Substitutions in a nanobody against a DUF4279 domain-containing protein

The starting design was a nanobody modelled against a largely β-stranded face of a DUF4279 domain-containing protein from Pseudomonadaceae. Every structure and binding outcome here was computed rather than measured.

Target sequence: MTSTVLVRLIVDTDSEKDMPATEVAAAVSRDFYHPEILDELIREVFNSALEKRYVAQISGLKKLKPEVGVSIRSDEGIRPSFHLSWETLCLISEAGAELDFDPYVF

Starting nanobody: QVQLQESGGGLVQAGGSLRLSCAVSGITLRLYRTYWYRQAPGKQRELVAIIFLGDYIEYADSAKGRFTISRDNTKNTVYLQMDNLKPEDTAVYYCNAKRRRASYWGQGTQVTVSS

The two are predicted to dock like this:
Amino acid sequence: MTSTVLVRLIVDTDSEKDMPATEVAAAVSRDFYHPEILDELIREVFNSALEKRYVAQISGLKKLKPEVGVSIRSDEGIRPSFHLSWETLCLISEAGAELDFDPYVF
Amino acid sequence: QVQLQESGGGLVQAGGSLRLSCAVSGITLRLYRTYWYRQAPGKQRELVAIIFLGDYIEYADSAKGRFTISRDNTKNTVYLQMDNLKPEDTAVYYCNAKRRRASYWGQGTQVTVSS
């Protein structure tokens, strides 16, 4: 039995009008899951977006319609919990990001 | 109006193969997490495979090595290639697409694997 987590920062890189310009700006995963790891992973994907120069600062992400996707694999009916610190909530808010939480059980 | 239409089911001998399709209209499928579920009579619906935006993929243990999920963005269609089929794979297979508050289901396609 293994629990895993995938965190993705999804952005809309504003194409002129054609195919959707939505893409995964950064993703991080672990082959284990404990609720307290989410703060680290969410910070990591935002930092990666800065490092890749999607934006000069976190607040600039707002123009890209950012979404933090949290997907948690859980086996044998164990329902995953989650927790986000005040600091993480502030970071998500500063980025203007939505949070999409998807715990799935095999 | 959003529609998900599964096809490709049928009767197949054990060891055989089938390719299921889920053709989608009304949404851009690439932006959605897309799931294949199955449900055998008298059993709970179970998750088989997932494909995410960015082409991240997950499989149930029972499907690993035998099933392959894929997506063709130009046809707005997700597939499940099923190889080395076993009688225990007999079920109705459903596709489901989720994003944010939206969740859309197809009506299912029957797969029957005879021994």

Numbering runs sequentially along each chain, and all substitutions were in the binder. Its CDR2 lay across target L6, R8, I10, Y104 and F106, with framework L47 and A60 helping to cover the aromatic pair. CDR1 met target T22, D100 and D102, while CDR3 reached target E67 and E98.

The first candidate, Y56F with E58D, was predicted to be favorable for binding. F56 kept the tyrosine's contacts with target L6, R8 and A27, so the hydroxyl appeared dispensable. D58 retained the salt bridge to target R73 and the contacts with Y104 and F106, adding packing against R73 and a hydrogen bond to Y104. The shorter acid may have fitted better, though neither substitution was tested alone. This became the running best.

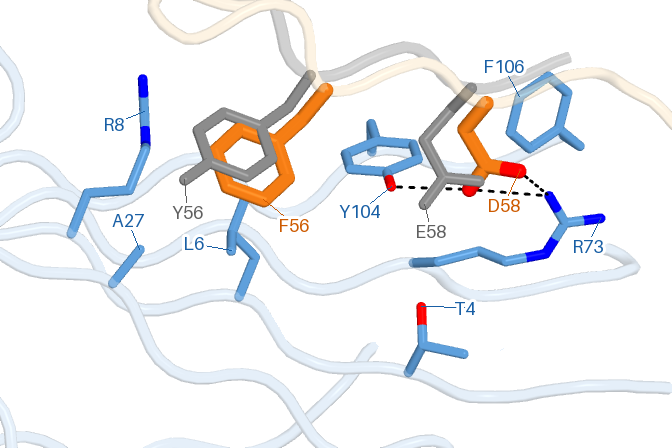
Y56F and E58D near target L6, R8, R73 and Y104, with old side chains gray, new ones orange and target residues blue. These views use one predicted model apiece and draw its polar contacts as dashes; the discussion ignores those that don't recur across predictions.

For I50R with F52L, the computation gave weaker binding. In CDR2, position 50 traded packing against target Y104 for a salt bridge to D102. F52 had touched target L6, R8, S71 and Y104, whereas leucine reached only R8, and CDR1 lost contacts with target T22. New charge pairs apparently could not replace that packing, and the pair was dropped.

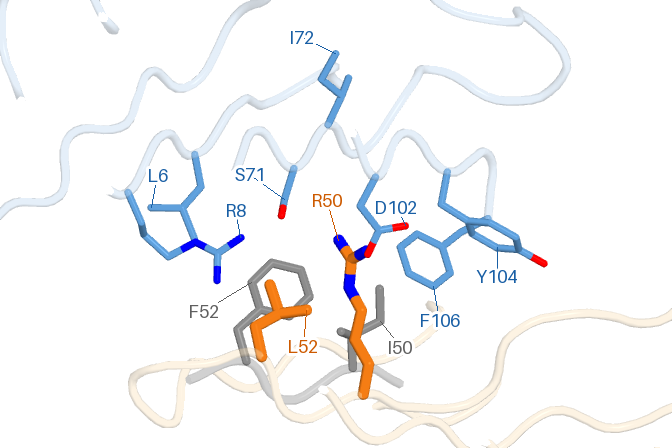
I50R and F52L near target R8, S71, D102 and Y104.

Predicted affinity following L31N and L53I turned out higher. In CDR1, N31 still rested against target T22, and its amide added a hydrogen bond that leucine's side chain could not make. I53 kept target I10, gave up V24 and gained a backbone hydrogen bond to R8. Either bond could have helped, and both substitutions were carried forward.

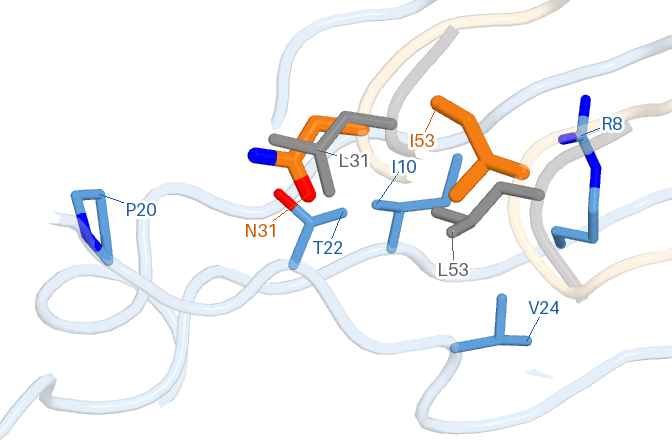
L31N and L53I near target R8, I10, T22 and V24.

The model suggested that F52Y with I53A left affinity far lower than before. Y52 gained a hydrogen bond to target S71 but lost Y104. A53 lost both the packing against target I10 and the bond to R8, and binder F56 also parted from R8. Thinner packing across the strands was a plausible cause, and neither substitution was kept.

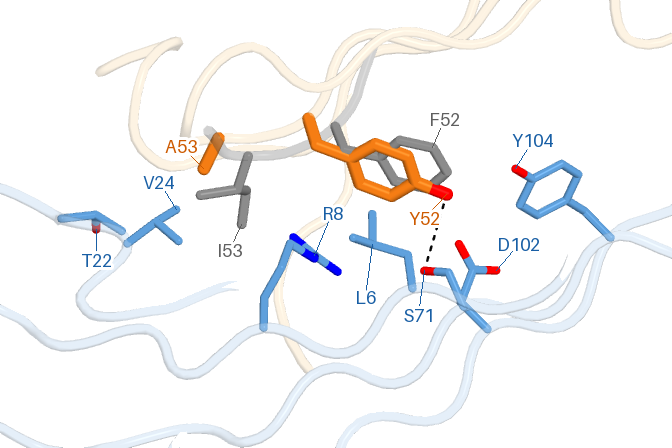
F52Y and I53A near target R8, V24, S71 and Y104.

Y35W with Y59T left predicted affinity about as it was. In CDR1, tryptophan lost the tyrosine's hydrogen bond to target D102 at little apparent cost. Position 59 bonded to target R73 through its backbone, which threonine did too. The running best stood.

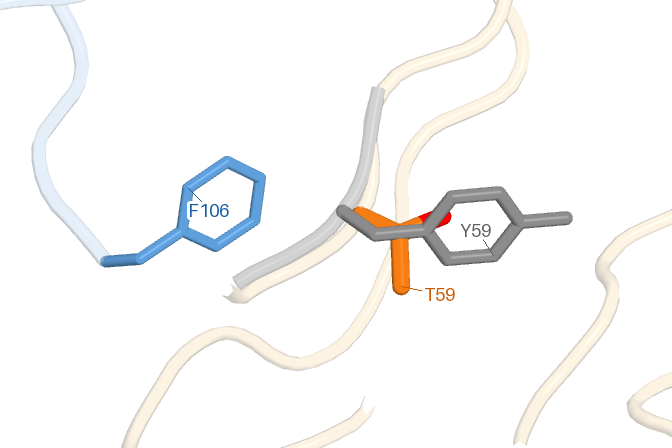
Y59T near target F106.

Once R99T and R100T were introduced, the nanobody became a weaker binder in the model. These CDR3 arginines had together formed salt bridges to target D12, E67 and E98, and hydrogen bonds to T22 and K65. T99 found no lasting partner, while T100 hydrogen-bonded to target D100. Binder R101 picked up target E98, but the threonines probably offered too little reach and were discarded.

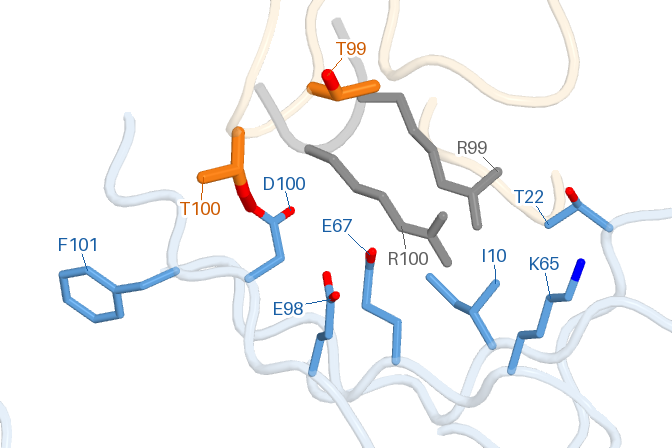
R99T and R100T near target T22, E67, E98 and D100.

I53V with R100K was predicted to be roughly neutral for binding. Valine, β-branched like isoleucine, preserved the contacts with target R8 and I10. Lysine kept the salt bridge to target E98 but lost K65 and E67, suggesting that not all the arginine's contacts were essential. The running best was retained.

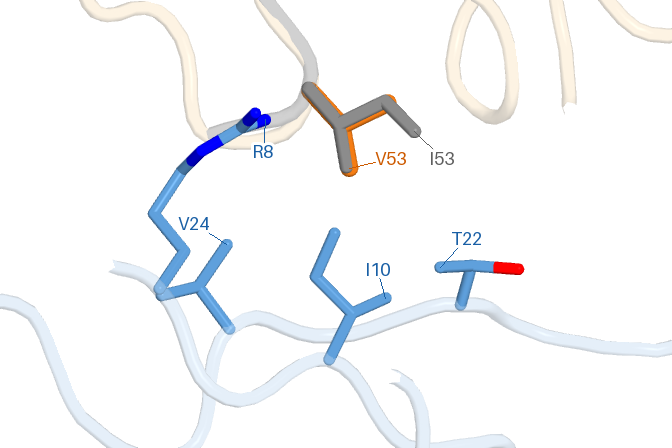
I53V near target R8 and I10.

For I53L with D58Y, computed binding was far weaker. The candidate could not be placed reliably on the target, so its contacts were unknown, and it was set aside. Because earlier designs had accommodated L53, suspicion fell mainly on replacing the small acid beside target R73 and Y104 with a bulky ring.

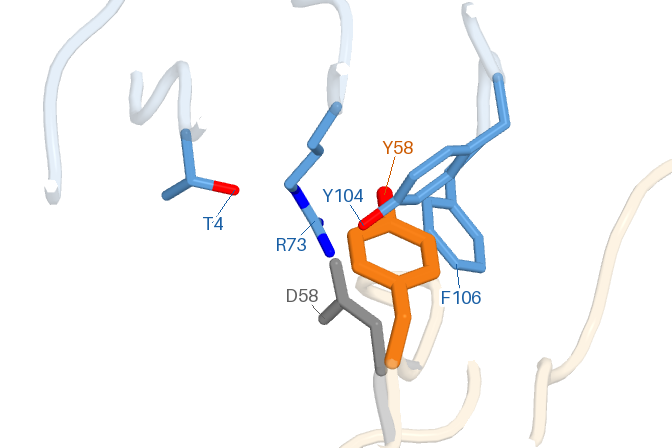
D58Y laid onto the earlier design's pose, near target R73, Y104 and F106.

Modelled affinity following R33D and R100L turned out higher. In CDR1, R33 had paired with target D100 and D102 but sat near the positive R8. Aspartate reversed this, pairing with target R8 while lying near the negative D102, which binder K98 now engaged. L100 exchanged the arginine's polar bonds for packing against target E67, E98 and D100, a reminder that acidic side chains also have nonpolar stems. Both substitutions entered the running best, with their separate contributions unresolved.

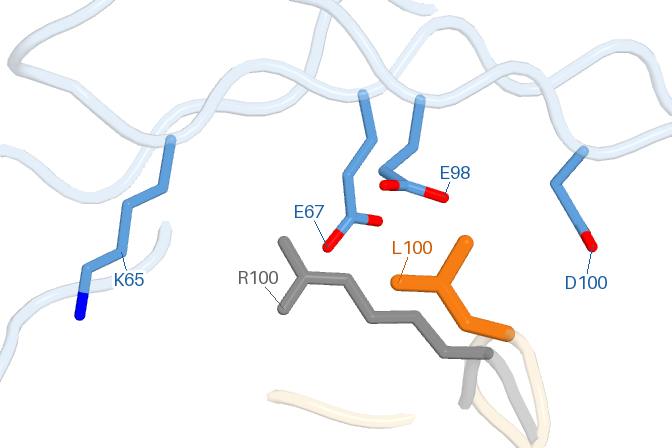
R100L near target K65, E67, E98 and D100.

The model suggested that Y35N with Y59N left affinity about where it was. N35 lost the hydrogen bond to target D102, while N59 preserved the backbone bond to target R73. Again neither tyrosine side chain seemed essential, and the running best stayed.

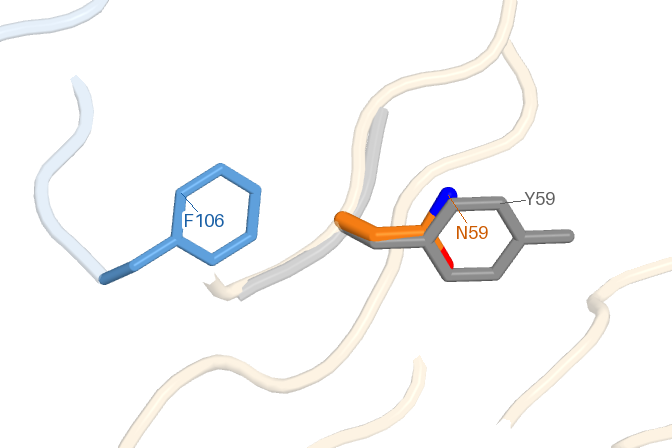
Y59N near target F106.

I50G with F52A weakened predicted affinity. I50 had lain against target Y104 and F106, but glycine only grazed F106. Alanine reduced the broad footprint of F52 to a slight touch on target R8, and binder D58 lost its hydrogen bond to target Y104. The smaller residues probably left a gap and were not adopted.

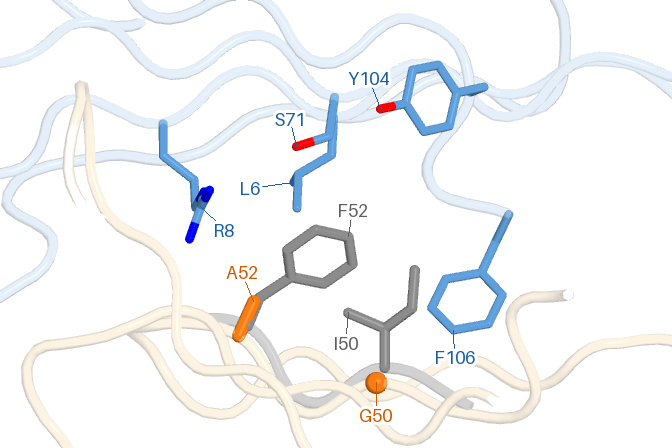
I50G and F52A near target L6, R8, Y104 and F106.

With Y35N and I53M in place, the design became a weaker predicted binder. N35 again lost target D102. Methionine kept target R8 and I10 but lost T22, which I53 touched in the running best, and binder N31, F56 and L100 each lost a contact. Since Y35N had been tolerated in another pairing, the flexible, unbranched methionine was the likelier cause. Neither was kept.

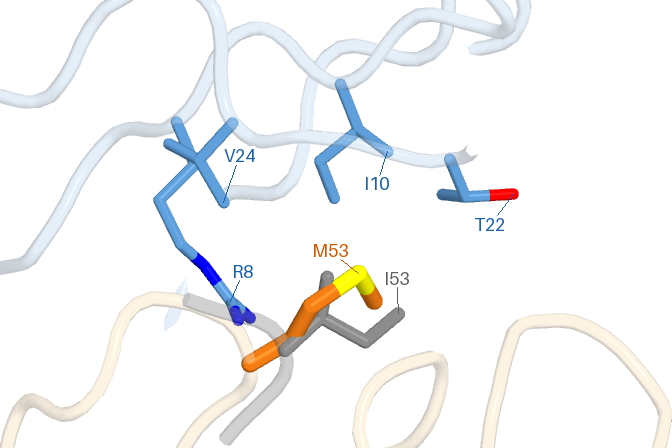
I53M near target R8, I10 and T22.

N31E with F52G was computed to be unfavorable for binding. E31 rested against target P20 and T22 without the asparagine's hydrogen bond. G52 scarcely reached target R8 and abandoned L6, S71 and Y104. This fitted a need for the phenyl ring, though the glutamate might have contributed, and the running best remained.

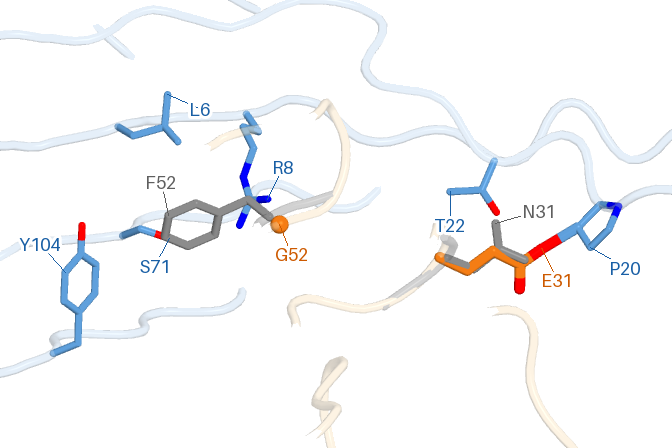
N31E and F52G near target R8, P20, T22 and Y104.

For I50T with D58F, the calculation returned weaker binding. T50 no longer held target Y104 or F106. F58 lay against target T4, S71 and R73 but could not reproduce the aspartate's salt bridge or hydrogen bond. Binder Y35 shifted from target D102 to Y104, apparently without compensating, and the candidate was dropped.

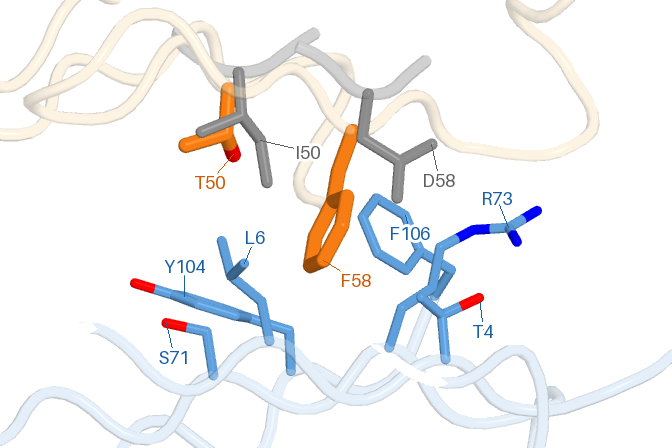
I50T and D58F near target T4, R73, Y104 and F106.

Predicted affinity following N31Y and Y59D turned out essentially unchanged. Y31 exchanged the hydrogen bond to target T22 for packing across A21 and T22, while D59 lost the backbone bond to target R73. Binder R30 and K98 also lost polar bonds, so the contacts did not readily explain the tie. The running best was unchanged.

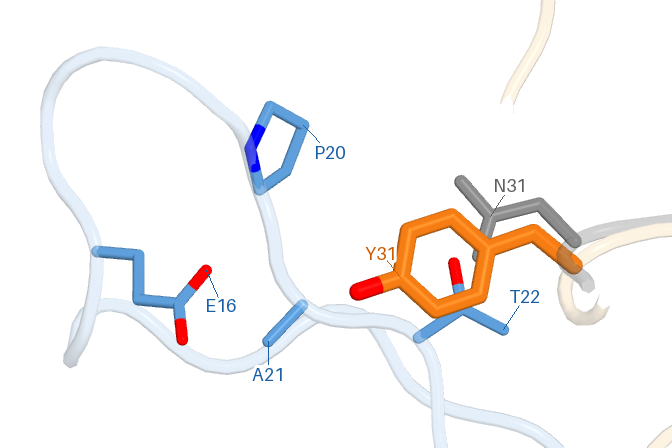
N31Y near target A21 and T22.

The model suggested that D33V with R99Y left affinity far lower. Valine lost the salt bridge to target R8. Y99 hydrogen-bonded to and lay against target E67, but gave up the charge pairing there and the contacts with T22. The bridge from binder K98 to target D102 also disappeared. Disrupted charge pairing was a likely explanation, and both substitutions were discarded.

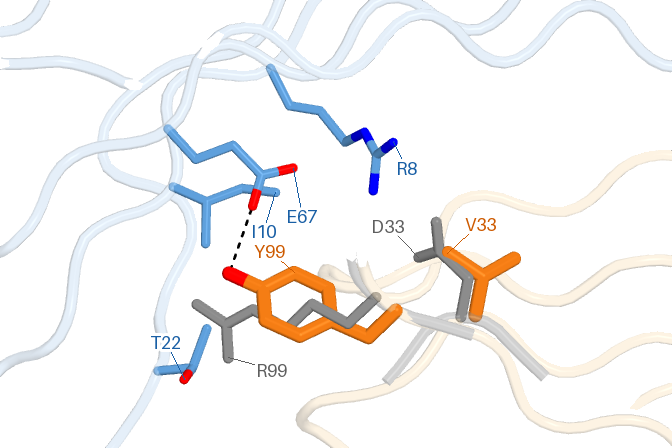
D33V and R99Y near target R8, T22 and E67.

I50P with D58G reduced computed affinity. Proline kept target F106 but lost Y104, and glycine forfeited the aspartate's bonds to target R73 and Y104. Binder F52 also slipped away from target L6 and S71, suggesting that these CDR2 residues supported one another. The pair was not carried forward.

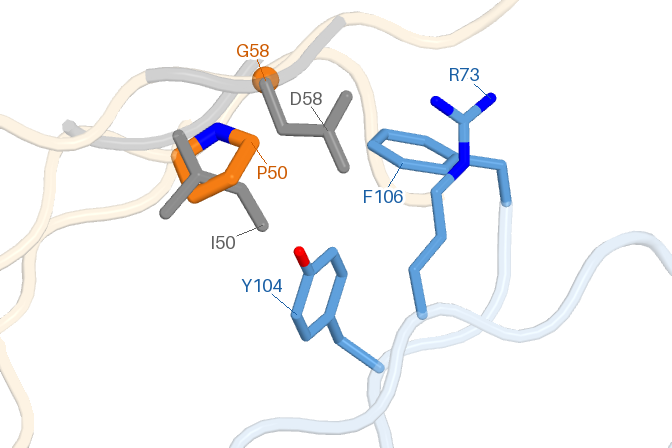
I50P and D58G near target R73, Y104 and F106.

Once I50L and D58Y were introduced, the nanobody became a far weaker predicted binder. L50 only brushed target V105 and F106, and Y58 kept F106 while losing R73 and Y104. Binder L47 lost target Y104 too. Both candidates containing D58Y had fallen sharply, implicating the tyrosine without isolating it, and the running best stood.

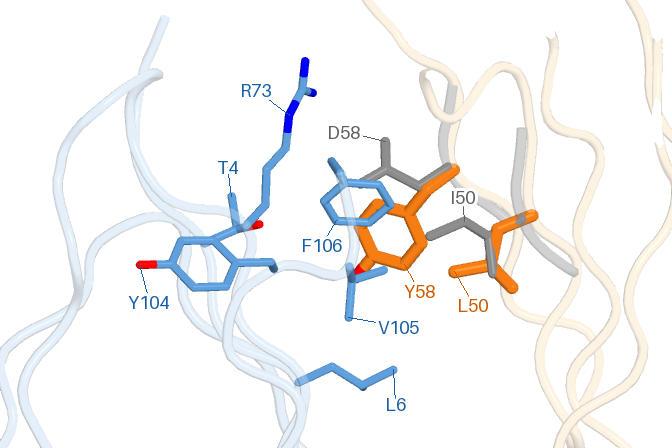
I50L and D58Y near target R73, Y104, V105 and F106.

I53W with R99N was predicted to be strongly unfavorable for binding. Tryptophan kept the isoleucine's contacts and added target E23 and V24, but binder R30 and N31 lost their hydrogen bonds to target T22, perhaps through crowding. The shorter N99 held neither target T22 nor E67. Either substitution could have been costly, and neither was kept.

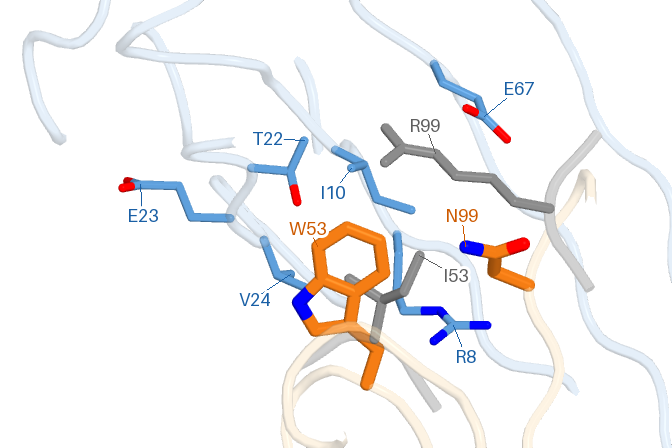
I53W and R99N near target I10, T22, V24 and E67.

The overall best design carried L31N, R33D, L53I, Y56F, E58D and R100L. It had a confidently modelled interface and was predicted to bind far better than the start.

Final nanobody: QVQLQESGGGLVQAGGSLRLSCAVSGITLRNYDTYWYRQAPGKQRELVAIIFIGDFIDYADSAKGRFTISRDNTKNTVYLQMDNLKPEDTAVYYCNAKRLRASYWGQGTQVTVSS

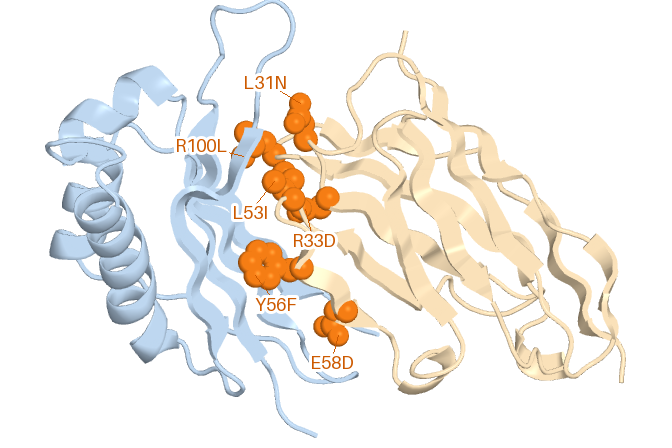
The final complex, with the target pale blue, the binder pale orange and side chains that differ from the start as orange spheres.

The predictions favored a closely fitted hydrophobic CDR2: I50 against target Y104 and F106, F52 spanning target L6, R8, S71 and Y104, F56 beside it, and a β-branched isoleucine or valine at 53 against target I10. Around this core they favored complementary charges, with binder D58 facing target R73, D33 facing target R8, K98 facing target D102 and R99 facing target E67. Binder N31 suited target T22, leucine served at binder position 100, and positions 31, 35 and 59 tolerated some variety. Because substitutions came in pairs, these preferences remained inferences. The predictions argued against shrinking 50, 52 or 99, putting alanine or a long or bulky residue at 53, and replacing the small acid at 58, especially with tyrosine.